Side-chain replacements in a minibinder against Rickettsia prowazekii RatA

The binder covered a largely hydrophobic pocket between the strands and helices of the ribosome association toxin RatA, along with the loops at its rim. Structures and the direction of every change in binding came from computation, with no experimental check.

Target sequence: MLSFQHTKILPYKPKKLFDLVWDIKSYPQFLPWCAAARIISENNQEVISELVIQLKGLSEKYNSRVINTITDNGIYLIDTVAISGPFEYLKSTWQFIPHSTGTELKFFINFKMTSVILDKLIGSYFTIATEKMILAFEKRAKEVIK

Starting binder sequence: GELAALLNSDEGAGVYSIKDLEEFGAKLLKKNPDPDSFDPEEREDAQLITAYIFGPFFFLSDEAFEEALAAAQ

Predicted structure:
């Protein structure tokens, strides 16, 4: 079992960041690794999606349940649970918390790979990679949000 | 490393799966059972595996993907 969390202050309103992550059907338009996004079911709070991941020689399908919550105090939450893929389980949470200069972003993920081999390998490198992945999200937000 | 080179080669244009990534990971750990002591080439491949598996959850662009690989110092 591996868990990780990261916090950063970003200069955008919570709803803007929320909309970026929540617009799953648009992912193939701007995420090069995402060849297709299929919405299996959808309502105002829940999406069940299939993402086709294709990057160079790698091709996989990831099915997830994605749920949004908007709290009474204006916090936007996006929770993801993996339905299929290489995980025994995966849960993640994006939190977009109002801050005086924009948003306090909190990201949490907890997972276990079905493969003991991959679980051992990823555990040693996930912490380093996650900080880089959050920086990548920041760059994307800057490109899309004005 | 070996995985990065394969994925960038013209002859490596085939389709790979998570099971293929597990096989590469097994080769890495068989050579060196301690991931904390990986050399730069082994580290690059481990980071590439990590980025491919978790890219869907982090909004990686091509630039961000390249930066994730660079974390393999």
């Amino acid at each position: 079992m591996l868990s990780f969390q990261h916090t950063k202050i970003l200069p955008y309103k919570p709803k803007k960041l929320f909309d970026l992550v929540w617009d799953i059907k648009s992912y193939p338009q701007f995420l090069p690794w995402c060849a297709a996004a299929r919405i299996i079911s959808e309502n105002n709070q829940e999406v069940i999606s299939e993402l086709v991941i294709q990057l160079k020689g790698l091709s996989e399908k990831y099915n997830s349940r994605v749920i949004n919550t908007i709290t009474d105090n204006g916090i936007y939450l996006i929770d993801t649970v993996a339905i299929s893929g290489p995980f025994e389980y995966l849960k993640s949470t994006w939190q977009f918390i109002p801050h005086s200069t924009g948003t306090e972003l909190k990201f949490f993920i907890n997972f276990k790979m079905t493969s003991v081999i991959l679980d051992k390998l990823i555990g040693s490198y996930f912490t380093i990679a996650t900080e880089k992945m959050i920086l990548a999200f920041e760059k994307r937000a800057k490109e899309v949000i004005k | 490393g070996e995985l990065a080179a394969l994925l960038n080669s013209d002859e490596g244009a085939g389709v790979y799966s998570i099971k293929d990534l597990e096989e590469f990971g097994a080769k890495l750990l068989k050579k060196n059972p301690d991931p904390d002591s990986f050399d730069p080439e082994e580290r690059e491949d481990a980071q590439l595996i990590t980025a491919y598996i978790f890219g869907p959850f982090f909004f990686l662009s091509d630039e961000a993907f390249e930066e994730a690989l660079a974390a393999a110092q």

The 73-residue binder filled the pocket with F54 and F57 from helix 3 and F58 and F59 from the following loop. Each design was built on and compared with the reference, the best sequence up to that point.

Design 1 combined D10->K, K31->E and G55->L and was predicted to weaken binding. The leucine in helix 3 lay against target W33 and L55, where glycine had only grazed W33. Neither charge reversal made a lasting contact, and helix 2 lost packing against target S115, I117 and K120. No single replacement could be blamed.

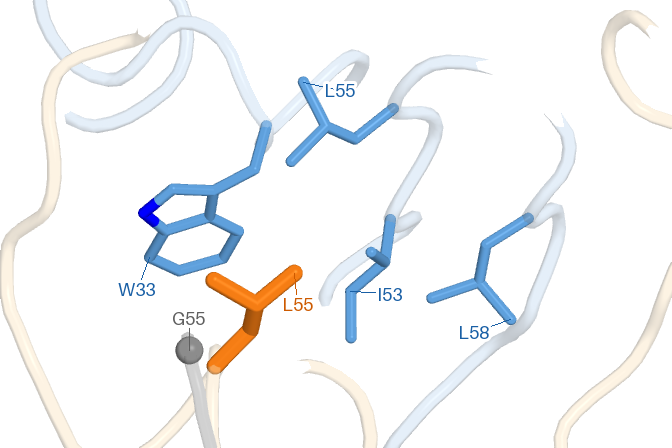
G55->L beside target W33, I53, L55 and L58, with the old side chain gray, the new one orange and target residues blue. The close-ups each come from a single predicted structure, whose polar contacts are dashed; some don't hold up in repeat predictions, and the text doesn't count them.

Design 2, with L7->D, G55->M, S61->F and E67->D, left predicted binding about the same. Binder M55 met target W33, L55 and F137, and loop residue F61 reached target H6, K8 and I134. Binder D7 formed a salt bridge with target K56, while the shorter D67 lost one with target K139. Gains and losses may have cancelled, and the starting sequence remained the reference.

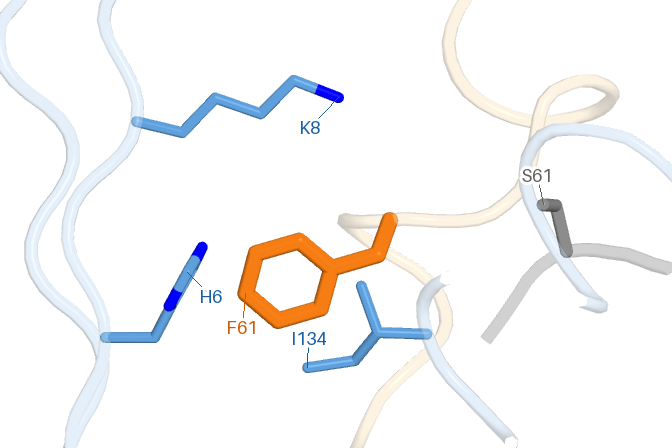
S61->F near target H6, K8 and I134, with the old binder superimposed on the new pose.

Design 3 introduced G25->A, Y52->F, G55->L and A68->V and was predicted to strengthen binding. Without its hydroxyl, the ring at binder position 52 kept target L58 and exchanged target L55 for I53 and E60, perhaps fitting the strands more closely. Binder L55 rested on target W33, while binder A25 and V68 made only glancing contact. Leucine 55 had also appeared in design 1, so it did not guarantee a gain. All four replacements were carried forward.

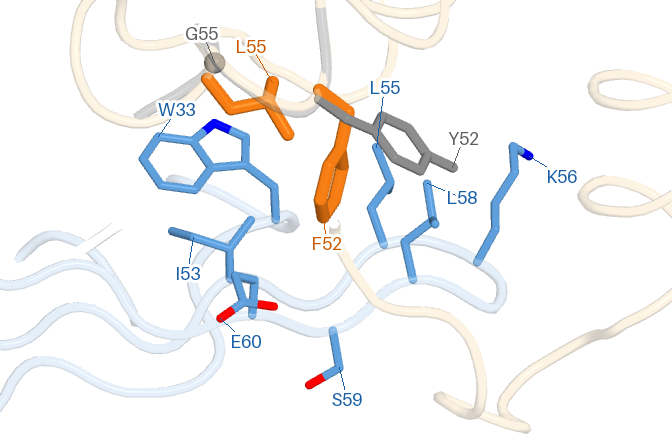
Y52->F and G55->L with target W33, I53, L58 and E60.

In design 4, D10->Y, L55->Y and D62->I were predicted to weaken binding. Binder Y55 touched target L31, W33 and I53 and hydrogen-bonded to the W33 backbone. In the binder loops, Y10 reached target G57 and I62 stayed against target P32. However, binder E22 lost its hydrogen bond to target S115, suggesting that the added bulk was accommodated at a cost elsewhere.

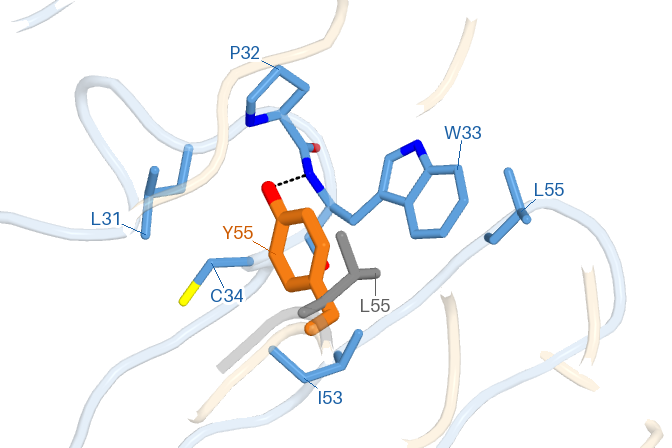
L55->Y among target L31, P32, W33 and I53.

Design 5 altered helix 3 with A46->L, I49->M and I53->L, and weaker binding was predicted. Binder L46 added target I122, binder M49 kept target L121, and binder L53 traded target F87 and L118 for P86 and I122. Binder P33 and P35 lost backbone hydrogen bonds to target K120 and Y125, possibly because the larger side chains displaced their loop.

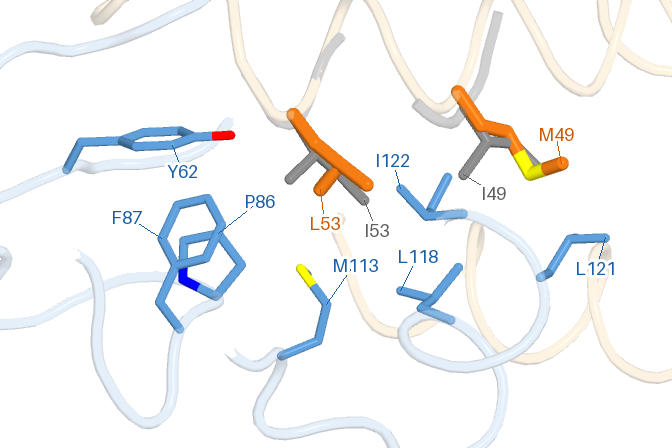
I53->L and I49->M with target Y62, P86, F87, M113, L121 and I122.

Design 6 carried E44->Q, A51->K and A71->E and was predicted to strengthen binding. In helix 3, A51 had scarcely reached target M133, whereas lysine lay along target A129 and hydrogen-bonded to its backbone. Binder Q44 and E71 had no persistent partners, making the lysine a plausible, though unisolated, contributor. This design became the reference.

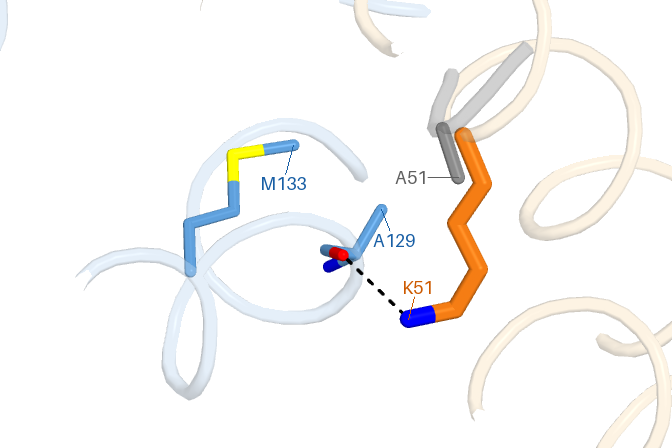
A51->K next to target A129 and M133.

Design 7, comprising P35->W, F57->L and L69->Y, was predicted to weaken binding greatly. In the reference, binder P35 had met target K120, S124 and Y125, binder F57 had sat among target Y62, F87, L90 and I109, and binder L69 had touched target K56. The new complex could not be modelled reliably, so reduced loop rigidity and poorer pocket filling remained conjectures.

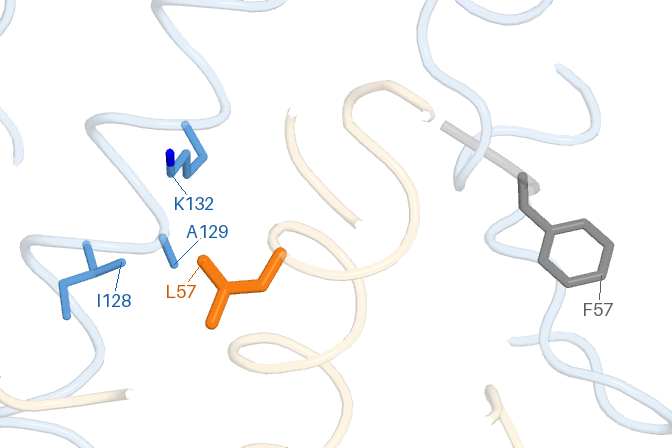
F57->L with target I128, A129 and K132, the old binder overlaid on the new pose.

For design 8, K31->N, D39->S and L55->M were predicted to weaken binding. Only position 55 engaged the target steadily, and methionine there kept target W33 while swapping target I53 for L55. Binder F52 and F54 lost contact with target E60 and I109, respectively, which may have contributed.

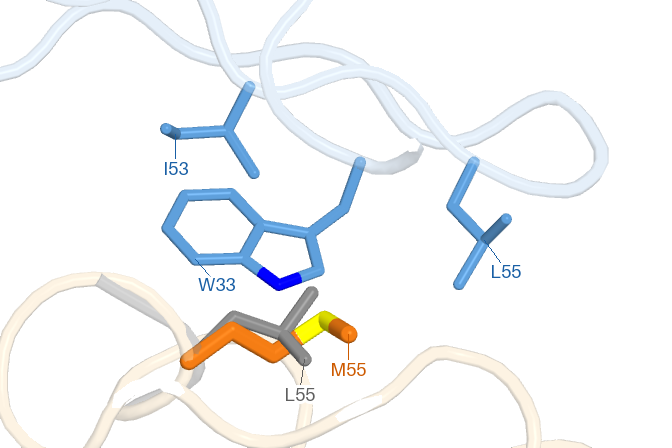
L55->M beside target W33, I53 and L55.

Design 9 combined K51->L, L55->M and L60->I, with essentially no change in predicted binding. Binder L51 gave up the hydrogen bond to target A129 but added packing against target M133. Loop residue I60 kept its backbone hydrogen bond to target W33 and extended to target A136 and F137. The extra hydrophobic contact brought no net advantage, and design 6 remained the reference.

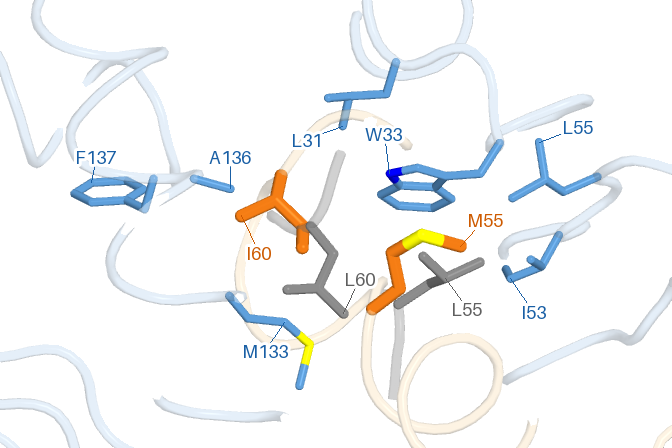
L60->I and L55->M with target W33, L55, M133, A136 and F137.

Design 10 introduced K51->L, L55->V, F59->Q and E66->D and was predicted to weaken binding. Binder F59 had nestled among target L20, V21, Y27, F30, L31 and F137, whereas glutamine retained only Y27, to which it hydrogen-bonded. A polar side chain in this nonpolar recess was the likeliest cost. Binder L51 and V55 both reached target M133, and binder D66 largely withdrew from target K56.

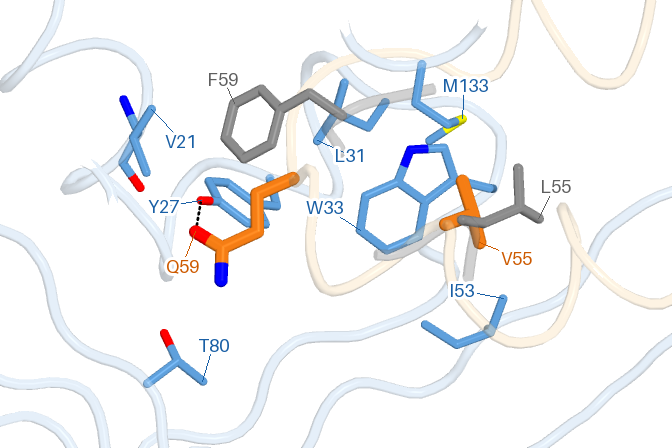
F59->Q and L55->V with target V21, Y27, L31, W33 and M133.

With T50->N, K51->I and F57->W, design 11 was predicted to weaken binding severely. Binder N50 lost target F126 and A129, and binder I51 lacked the lysine's hydrogen bond. Tryptophan reached target S64, T80 and A82 but left Y62 and I109. An oversized ring, or an amide facing nonpolar surface, could have accounted for the decline.

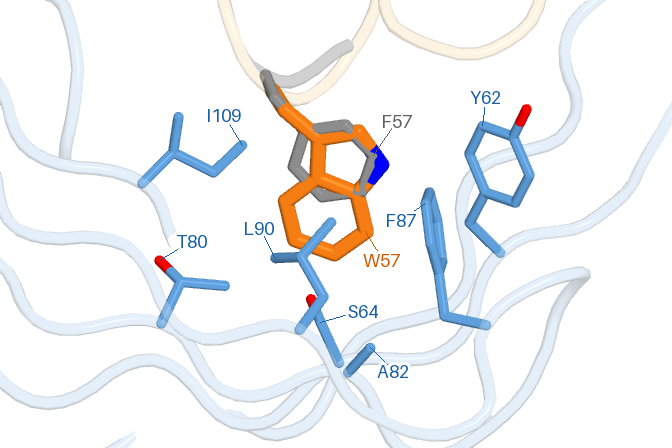
F57->W among target Y62, S64, T80, A82, F87, L90 and I109.

Design 12 carried E23->K, K51->L and L60->A and was predicted to strengthen binding slightly. Binder A60 preserved both the backbone hydrogen bond to target W33 and contact with target M133. Binder L51 lay against target A129 and M133, and binder K23 had no stable partner. The smaller loop residue may have let nearby rings resettle, since binder F54, F57 and F58 gained contacts, although F58 also lost some. The design became the reference.

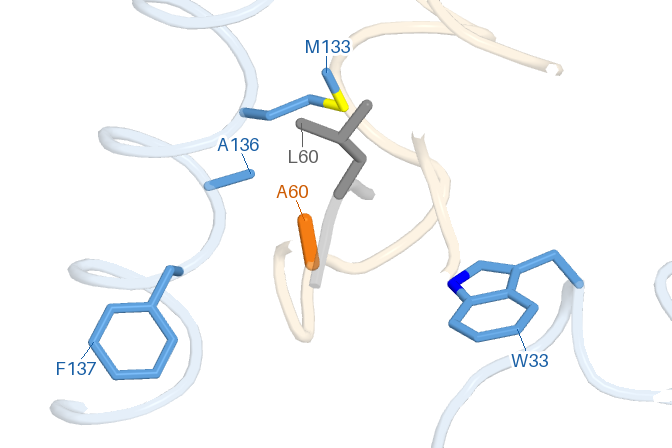
L60->A near target W33, M133, A136 and F137.

In design 13, S37->Q, D39->S and L51->A left predicted binding about level. Neither loop position engaged the target, and alanine only brushed target A129 and M133, suggesting that the leucine's packing there contributed little. The reference was retained.

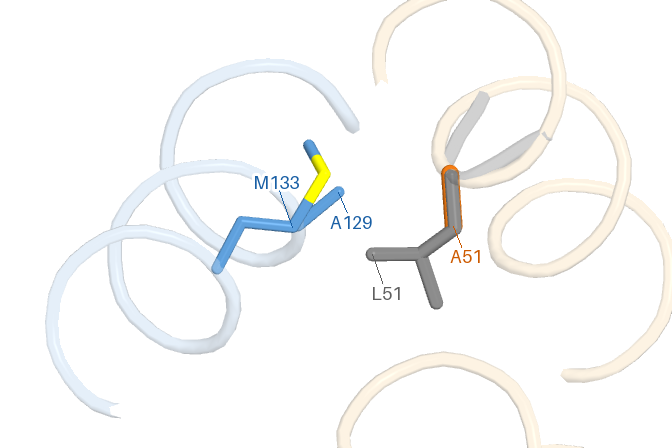
L51->A beside target A129 and M133.

Design 14 combined T50->V, F52->Y, F58->I and A60->V, and much weaker binding was predicted. Both valines kept their predecessors' partners, and binder Y52 added hydrogen bonds to the backbone of target S59 and E60. Binder I58 gained target F126 but lost target I109, T130 and I134. Removing this ring probably left the pocket underfilled, though the restored hydroxyl at position 52 may also have cost something.

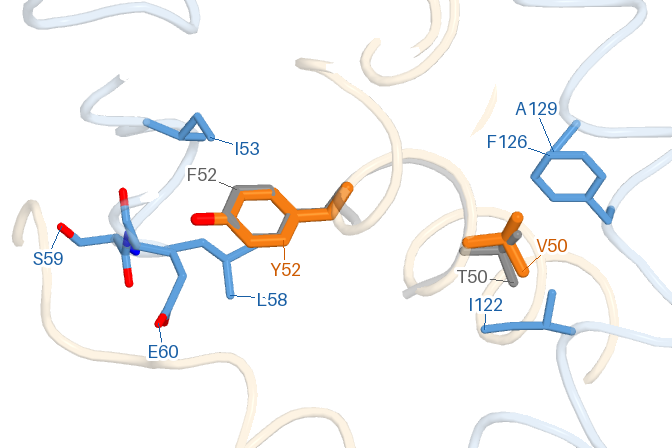
F52->Y and T50->V with target I53, L58, S59, E60, I122, F126 and A129.

Design 12 was the best overall and was predicted to bind far more strongly than the start. It carried E23->K, G25->A, E44->Q, A51->L, Y52->F, G55->L, L60->A, A68->V and A71->E.

Final binder sequence: GELAALLNSDEGAGVYSIKDLEKFAAKLLKKNPDPDSFDPEERQDAQLITLFIFLPFFFASDEAFEEVLAEAQ

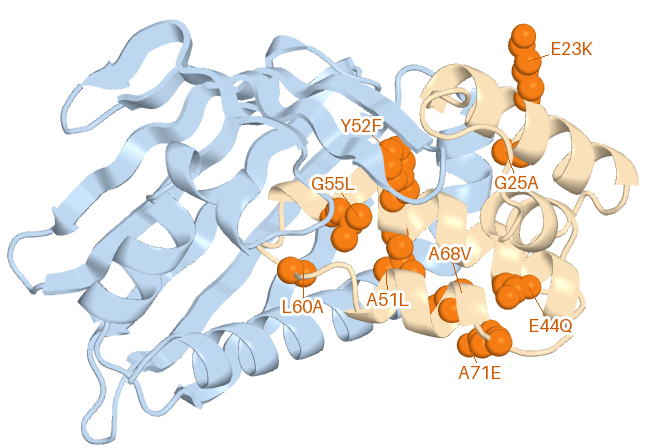
The final complex, with the target pale blue, the binder pale orange and side chains differing from the start as orange spheres.

Overall, the predictions favored phenylalanines at binder positions 54, 57, 58 and 59 to fill the pocket, with F52 against the target strands and leucine 55 against target W33. Position 54 was never varied, and all other preferences were inferred from grouped replacements. Position 51 tolerated alanine, lysine or leucine, and alanine sufficed at position 60, which bonded through its backbone. At the rim, the favored designs kept the backbone pairing of binder Y16, the hydrogen bond from binder E22 to target S115, and the P33 and P35 loop contacts. The predictions disfavored designs that resized F57, shrank F58, made position 59 polar, or added bulk at positions 46 and 49, and extra contacts alone did not reliably signal improvement.